# Comparing antibody variants against a carrier domain-containing protein

The target is a carrier domain-containing protein: MTTALAGTAEFRTLLEEELGLYLEEEDLDRPLDDFPDWDSVLLLRLVTVVERVVGRRIPVADLLEVRTFRQMHQVVTEP

The starting antibody Fv, numbered sequentially along each chain: VH: QVQLVQSGAEVKKPGSSVKVSCKASGGTLDIHVDSWVRQAPGQGLEYLGYIFSHLDFTRYNEKFKGRVTITADKSTSTAYMELSSLRSEDTAVYYCARLITSDDKDIPEKEVWGQGTMVTVSS VL: DVVMTQSPLSLPVTLGQPASISCRSSQSRLRSQASKGLNWFQQRPGQSPRRLIYKVSNRASGVPDRFSGSGSGTDFTLKISRVEAEDVGVYYCMQMVQGTRTFGQGTKLEIK

Modelled complex:
């Protein structure tokens, strides 16, 4: 059984197509502060898109605590 | 290595609908975005929308929202584009394409186009 | 609506000479990363389109190094350093902006 967005390649593709964030695999481990375009507007857009894809609510509070996109991916893929 | 094969040409009357298929064969198809683009005779390219086939997530060009429906059948690796309420202005070649902008080395097939499907709308 | 304006619309070029095609986006308030969603496509006569450039300046697989892309913000350029006979066709820019995609009008390149 495949979980939606289980792989980082799926996650990066969604970020590119829907948010215009063009991240390499190694960028997933960089501090979010390295990406000045990343802000609360994009966070809300991410939540909106991911909730449509996974079919459940995503905890925005947990996303505010992450420091990297890889941690963000882990939050959005948790049941 | 991946090929996209589209359904054959169609002749339609105004007010009817058309459904074009796009079947993927060969290669590894883990992640893909199936985009639909059309080109009227002697005209440029026009984007219709896309589907993330494995995520069942769609986005449409607002110009066509309400008339275009894009779907995918993962079991047959086939995407579909249906355009309803056809007008003569919809006469065009319709392309499907898999376009991924990621530099991920684990995604080997980043761009593939179908051969195009001519749809003629005439009364 | 986003409009992508290409210049010139018709480009006759002598074999072996350089060619340059510009593309301007009407979208003036894009985020820095989103402006990088600029692609160039080539369509040879009677063929499906083919991507030449993605993310402004990255050549797609199998595209000769005589093709290069550059630009930022709203202004983008495709250059061909030495035009060859096989380069005849129509060239389109396309900007990807947060789930939307818009093609320019096309530039027809011909050998004179």
């Amino acid at each position: 059984m495949t979980t939606a967005l289980a792989g980082t390649a799926e996650f990066r593709t969604l970020l590119e197509e829907e948010l215009g964030l063009y991240l390499e695999e190694e960028d997933l481990d960089r501090p979010l502060d390295d990406f000045p375009d990343w802000d609360s507007v994009l966070l809300l857009r991410l939540v909106t898109v991911v909730e449509r894809v996974v079919g459940r609510r995503i905890p925005v509070a947990d996303l505010l605590e992450v420091r990297t996109f890889r941690q963000m991916h882990q939050v959005v893929t948790e049941p | 290595q991946v090929q996209l094969v589209q359904s054959g040409a169609e002749v339609k009357k105004p007010g009817s609908s058309v459904k074009v298929s796009c079947k993927a064969s060969g290669g590894t198809l883990d992640i893909h975005v199936d985009s639909w683009v059309r080109q009227a005779p002697g005209q440029g390219l026009e984007y219709l929308g896309y589907i993330f086939s494995h995520l069942d997530f769609t986005r449409y060009n607002e110009k066509f929202k309400g008339r275009v429906t894009i779907t995918a059948d993962k079991s047959t690796s086939t995407a579909y584009m249906e355009l309803s309420s056809l007008r003569s202005e919809d006469t065009a070649v319709y392309y499907c394409a898999r376009l991924i902008t990621s530099d991920d080395k684990d995604i080997p097939e980043k761009e593939v186009w179908g051969q195009g499907t001519m749809v003629t709308v005439s009364s | 609506d986003v409009v992508m304006t290409q210049s010139p619309l018709s480009l006759p070029v002598t074999l072996g000479q350089p060619a340059s095609i510009s593309c301007r986006s009407s979208q003036s308030r894009l985020r820095s990363q989103a402006s990088k969603g600029l692609n160039w496509f080539q369509q040879r006569p009677g063929q499906s389109p083919r991507r030449l450039i993605y993310k402004v300046s990255n050549r797609a697989s199998g595209v000769p190094d005589r093709f290069s892309g550059s630009g930022s913000g709203t202004d983008f350029t495709l250059k061909i350093s030495r035009v060859e006979a096989e380069d005849v066709g129509v060239y389109y820019c396309m900007q990807m902006v947060q789930g939307t995609r818009t093609f320019g009008q096309g530039t027809k390149l011909e050998i004179k």

All structures and binding changes here are computed predictions, with no measurement to confirm them.

## Light-chain R101H

The change is light-chain R101H, and the predicted verdict is neutral for binding. In CDR-L3, Arg101 forms a salt bridge with target Glu17, whereas histidine offers a hydrogen bond. Some heavy-chain contacts also shift, with Tyr50 settling against target Glu17 and Thr101 losing its hydrogen bond to target Glu16. The starting design remains the incumbent, the best design so far.

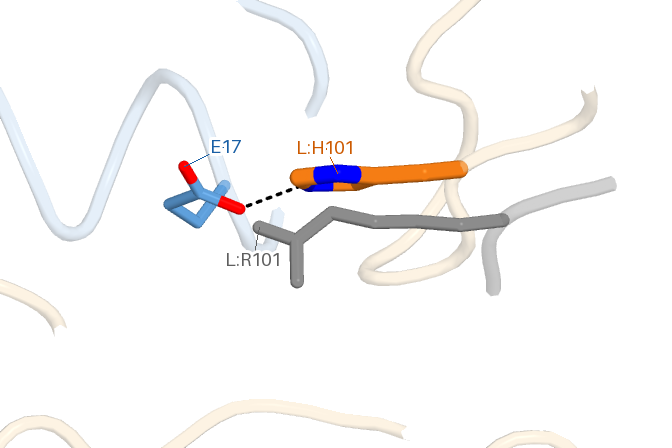
Light-chain R101H beside target Glu17, with the old side chain in gray, the new one in orange and the target in blue. Each close-up shows one of several predicted models, with close polar atoms joined by dashes; the text counts only contacts that most of the models share.

## Light-chain R101N

The expectation is that light-chain R101N leaves binding about unchanged. Asparagine gives up the salt bridge to target Glu17 and finds no lasting contact of its own. Among other shifts, heavy-chain Asp104 loses its salt bridge to target Arg12. Neither bridge seems essential, although new heavy-chain packing against target Glu10 and Glu17 may compensate. The swap is not kept.

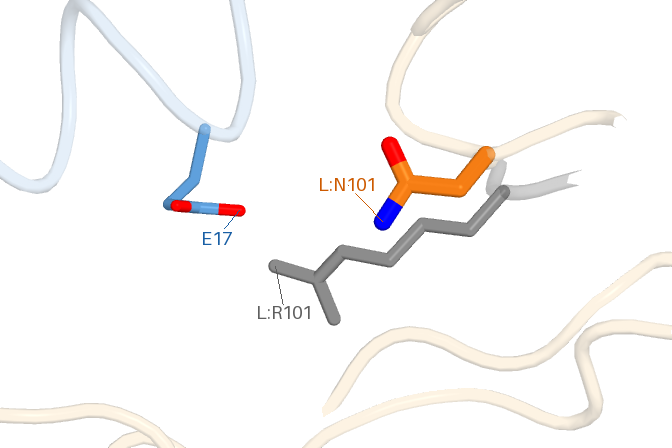
Light-chain R101N beside target Glu17.

## Light-chain R31N

Built from the incumbent, the light-chain R31N variant is predicted to be neither stronger nor weaker. Arg31 in CDR-L1 lies against target Asp37 and Leu42, hydrogen-bonds to the Asp37 backbone and forms a salt bridge with Asp39. Asparagine retains only the packing against Asp37. It also removes a positive charge near target Arg45, which may offset the losses. The incumbent stays.

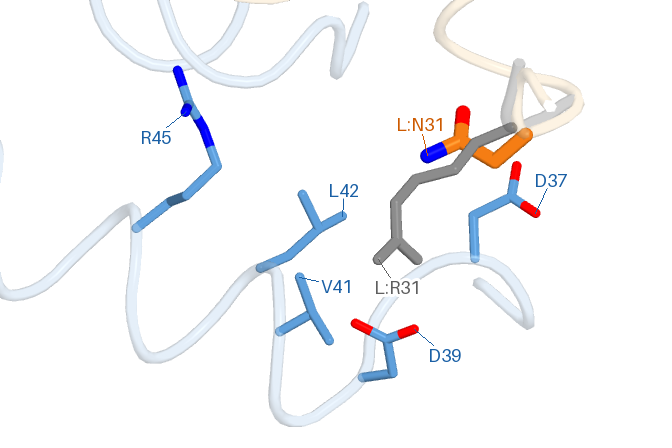
Light-chain R31N with target Asp37, Asp39, Leu42 and Arg45.

## Light-chain S32N

For light-chain S32N, the computed verdict is neutral for binding. This CDR-L1 residue hydrogen-bonds to target Asp37 through its own backbone both before and after the swap, which probably explains why the side chain matters little. Serine is retained.

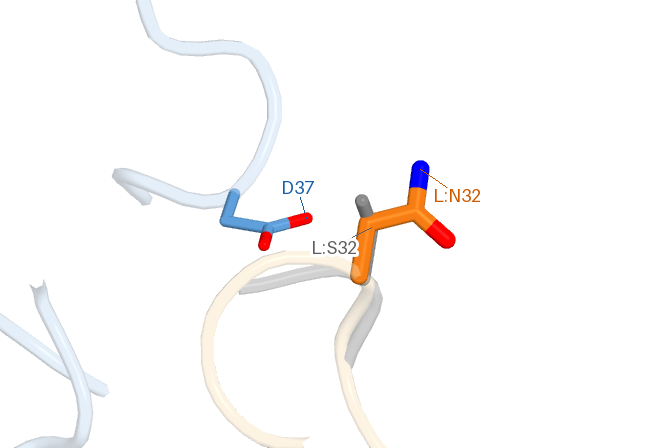
Light-chain S32N beside target Asp37.

## Heavy-chain F57Q + light-chain K55L

The prediction is that heavy-chain F57Q + light-chain K55L weakens binding. Phe57 in CDR-H2 nestles among target Glu18, Val49, Arg52 and Val53, while Lys55 in CDR-L2 rests against target Tyr22. The variant cannot be placed reliably on the target, so its contacts are unknown. Losing the aromatic ring is a plausible cost, but either swap could be responsible, and both are dropped.

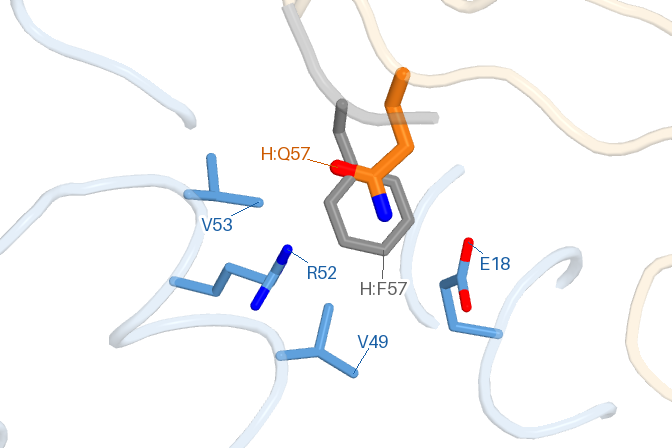
Heavy-chain F57Q with target Glu18, Val49, Arg52 and Val53.

## Heavy-chain R59Y

Made from the incumbent, the heavy-chain R59Y variant is modelled as a far weaker binder. Arg59 in CDR-H2 forms a salt bridge with target Glu18, despite sitting near the positive target Arg52. No dependable structure emerges for the variant, but neutral tyrosine cannot preserve that charge pair. This arginine appears to matter much more than light-chain Arg31 or Arg101, and it stays.

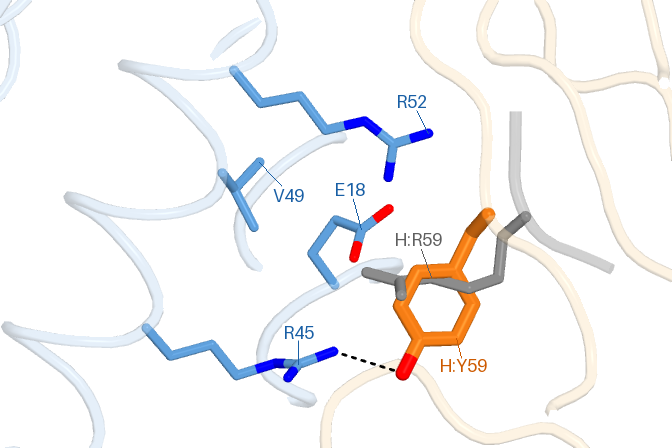
Heavy-chain R59Y with target Glu18, Arg45, Val49 and Arg52.

## Heavy-chain L55V + D103P

The change is heavy-chain L55V + D103P, and the predicted verdict is strongly destabilizing for binding. Leu55 in CDR-H2 touches a hydrophobic patch of target Ala4, Leu5 and Val53. Asp103 in CDR-H3 sits near the like-charged target Glu24.

The new binding geometry is uncertain. Valine may be too short to reach the patch, or proline may distort its loop enough to outweigh any relief from repulsion. Neither swap is kept.

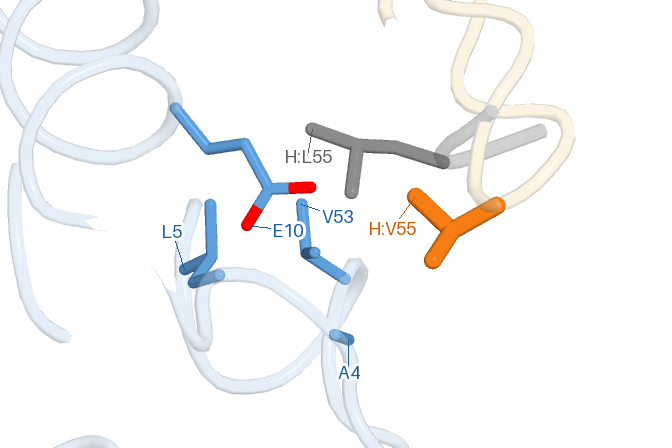
Heavy-chain L55V with target Ala4, Leu5, Glu10 and Val53.

## Heavy-chain F52T

Heavy-chain F52T is expected to weaken binding greatly. Phe52 in CDR-H2 lies across Thr13 and Leu14 on a target helix. The variant yields no trustworthy complex, but a small, polar threonine probably cannot cover the same surface as the ring. The incumbent keeps its phenylalanine.

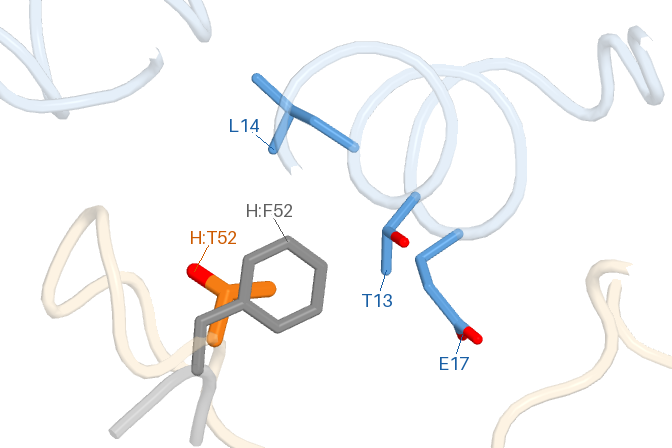
Heavy-chain F52T, laid onto the earlier design's pose, with target Thr13, Leu14 and Glu17.

## Heavy-chain Y50F + D103S

Derived from the incumbent, the heavy-chain Y50F + D103S variant is predicted to be the weaker binder. Tyr50 in CDR-H2 hydrogen-bonds to target Glu18, and phenylalanine lacks the necessary hydroxyl. The serine removes a negative charge near target Glu24, but might also alter CDR-H3. With the swaps paired and the new contacts unresolved, the missing hydroxyl is only a possible cause. Both swaps are set aside.

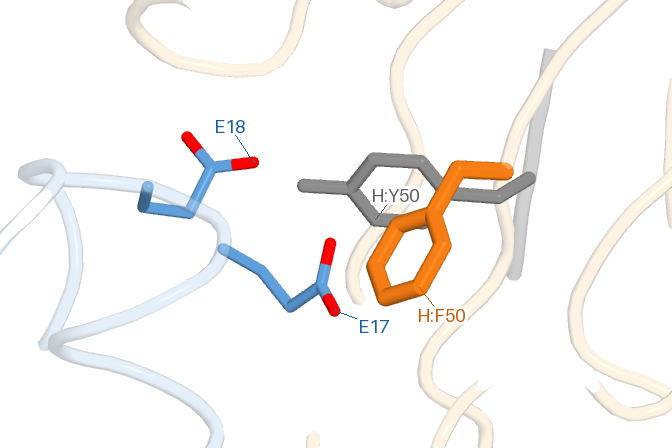
Heavy-chain Y50F, laid onto the earlier design's pose, with target Glu17 and Glu18.

## Heavy-chain Y50R + light-chain M96L

For heavy-chain Y50R + light-chain M96L, the computed verdict is strongly stabilizing for binding. Arg50 replaces the tyrosine's hydrogen bond with salt bridges to target Glu17 and Glu18. In CDR-L3, Met96 only grazes target Glu17 and Tyr22, whereas leucine packs against Glu17.

Elsewhere, heavy-chain Phe57 and Arg59 gain packing against target Leu14 and Glu18 respectively, while light-chain Gln33 leaves target Leu21. Charge pairing and a closer fit could both contribute. This variant becomes the incumbent, carrying both swaps forward.

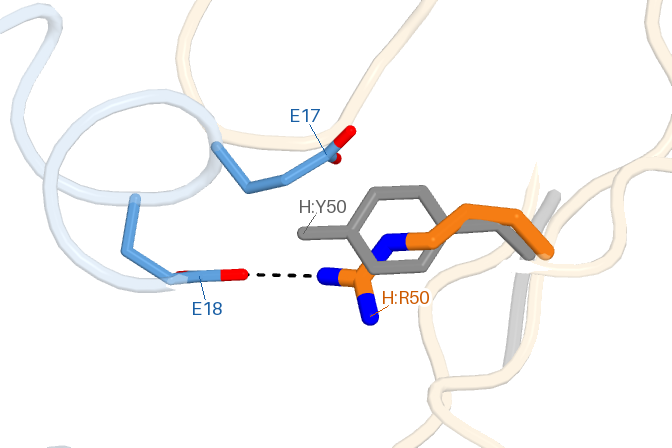
Heavy-chain Y50R with target Glu17 and Glu18.

## Light-chain A34K + L96W

The expectation is that light-chain A34K + L96W weakens binding sharply. Ala34 in CDR-L1 lies just within reach of target Gly20 and Tyr22, and the binder's Leu96 sits against target Glu17. Both replacements are much bulkier and may crowd the interface, though there is no reliable structure to show it. The incumbent is unchanged.

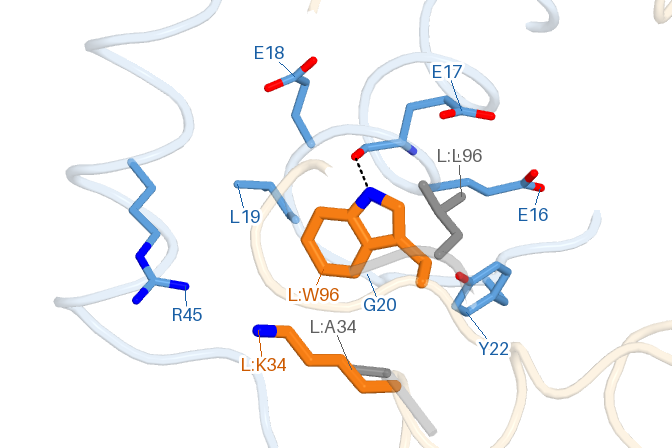
Light-chain A34K + L96W with the target stretch from Glu16 to Gly20, plus target Tyr22 and Arg45.

## Heavy-chain R50Y + H54N

Built from the incumbent, the heavy-chain R50Y + H54N variant is predicted to be the stronger binder. Restoring Tyr50 trades the salt bridges to target Glu17 and Glu18 for a hydrogen bond to Glu18. Also in CDR-H2, His54 only brushes target Thr2 and Glu10, while asparagine packs against Glu10. Nearby, heavy-chain Phe52 shifts from target Glu17 to Glu10, and heavy-chain Leu55 takes over from Phe57 against target Leu14.

The gain may come from this repacking, but the swaps are not tested separately. The Arg50 salt bridges are evidently dispensable here. This variant becomes the incumbent, differing from the start by light-chain M96L and heavy-chain H54N.

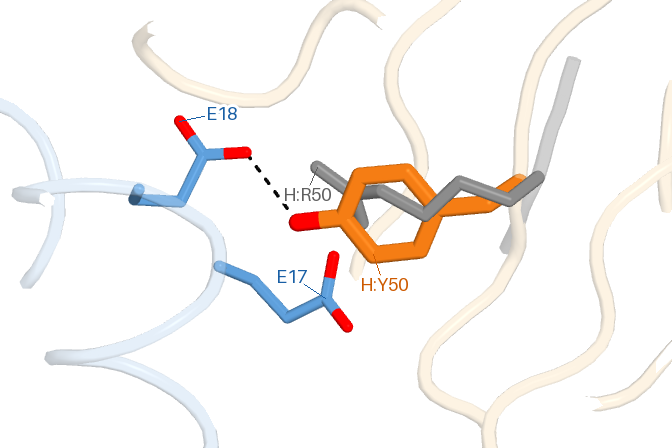
Heavy-chain R50Y with target Glu17 and Glu18.

## Heavy-chain Y50E + light-chain L96H

The change is heavy-chain Y50E + light-chain L96H, and the predicted verdict is strongly destabilizing for binding. Glutamate puts a negative charge where tyrosine donates a hydrogen bond to target Glu18, so repulsion is plausible. Histidine may also fit against target Glu17 less well than leucine does. The modelled complex is too uncertain to confirm either idea, and both swaps are dropped.

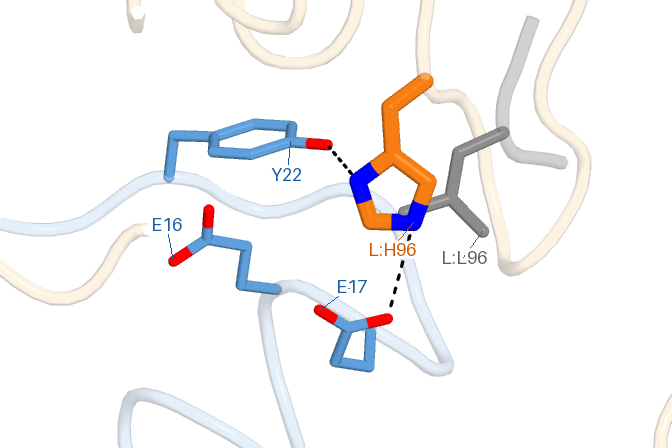
Light-chain L96H with target Glu16, Glu17 and Tyr22.

## Heavy-chain L99I

Heavy-chain L99I is expected to strengthen binding. Leucine and isoleucine alike make only glancing contact with target Glu17 from this CDR-H3 position, so direct contacts do not explain the result.

Elsewhere, heavy-chain Val33 gains packing against target Glu17, and light-chain Lys55 forms a salt bridge with target Glu16. Heavy-chain Asp103 is no longer near target Glu24, although heavy-chain Glu109 approaches the like-charged target Glu16. Heavy-chain Asn54 loses its packing against target Glu10, and heavy-chain Ser102 its backbone hydrogen bond to target Glu16. Isoleucine branches closer to the backbone and may act by reshaping the loop. The variant becomes the incumbent.

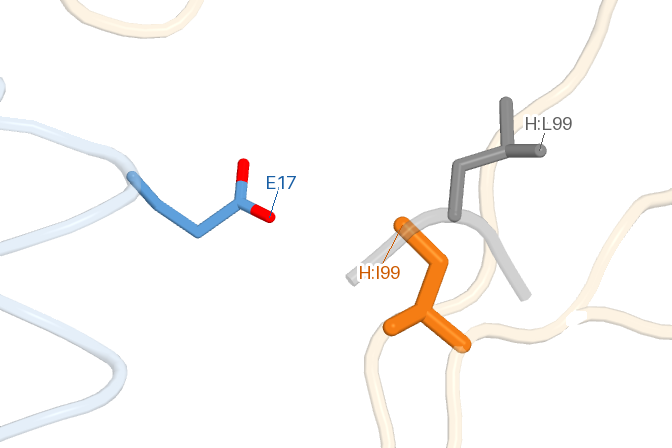
Heavy-chain L99I beside target Glu17.

## Heavy-chain F57R + light-chain G99R

Made from the incumbent, the heavy-chain F57R + light-chain G99R variant is modelled as a far weaker binder. The heavy-chain swap replaces the ring lying against target Val49, Arg52 and Val53 with a charge that Arg52 could repel. Gly99 in CDR-L3 shares a backbone-to-backbone hydrogen bond with target Glu17, a close approach that a large side chain might disrupt. Without a credible bound structure, both explanations remain inferences. The incumbent stands.

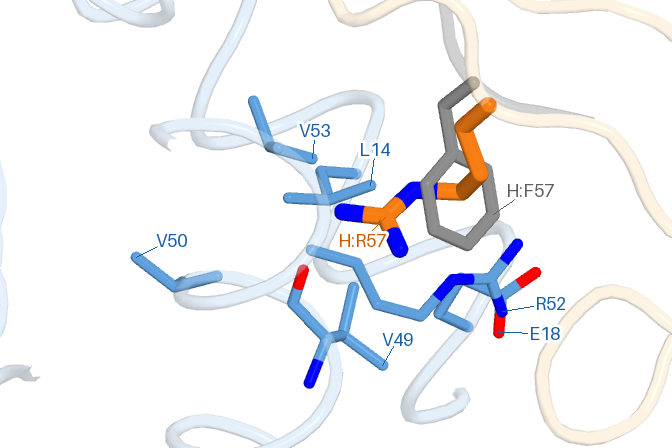
Heavy-chain F57R, laid onto the earlier design's pose, with target Leu14, Glu18, Val49, Arg52 and Val53.

## The resulting design

The top-ranked variant carries heavy-chain H54N + L99I and light-chain M96L. It is predicted to bind far better than the start, and its interface is modelled with confidence.

Its sequence is: VH: QVQLVQSGAEVKKPGSSVKVSCKASGGTLDIHVDSWVRQAPGQGLEYLGYIFSNLDFTRYNEKFKGRVTITADKSTSTAYMELSSLRSEDTAVYYCARIITSDDKDIPEKEVWGQGTMVTVSS VL: DVVMTQSPLSLPVTLGQPASISCRSSQSRLRSQASKGLNWFQQRPGQSPRRLIYKVSNRASGVPDRFSGSGSGTDFTLKISRVEAEDVGVYYCMQLVQGTRTFGQGTKLEIK

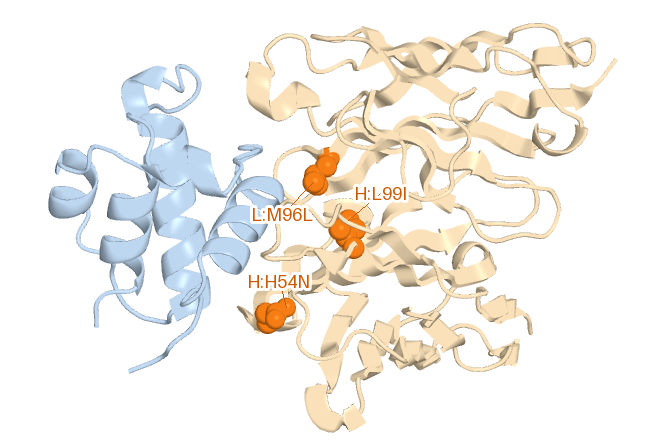
The whole final complex, with the target in pale blue, the binder in pale orange and side chains that differ from the start as orange spheres.

## What this target wants from a binder

The predictions favor a CDR-H2 that covers the target's helices with large hydrophobic side chains and offers polar partners to target Glu18. Single swaps give the clearest support to an aromatic ring at heavy-chain 52 and arginine at heavy-chain 59. Paired swaps suggest keeping heavy-chain Leu55 and Phe57, along with a hydrogen-bond donor, tyrosine or arginine, at heavy-chain 50.

Near target Glu17, the predictions favor branched aliphatic residues: isoleucine at heavy-chain 99 and leucine at light-chain 96. That leucine, like heavy-chain Asn54, is supported only in combination. Light-chain positions 31, 32 and 101 touch the target but tolerate the polar replacements tried.

The predictions argue against shrinking the CDR-H2 hydrophobic residues or replacing heavy-chain Arg59 with tyrosine. More tentatively, they disfavor an acid at heavy-chain 50, a polar or charged residue at heavy-chain 57, a ring at light-chain 96 and added bulk at light-chain 34 or 99.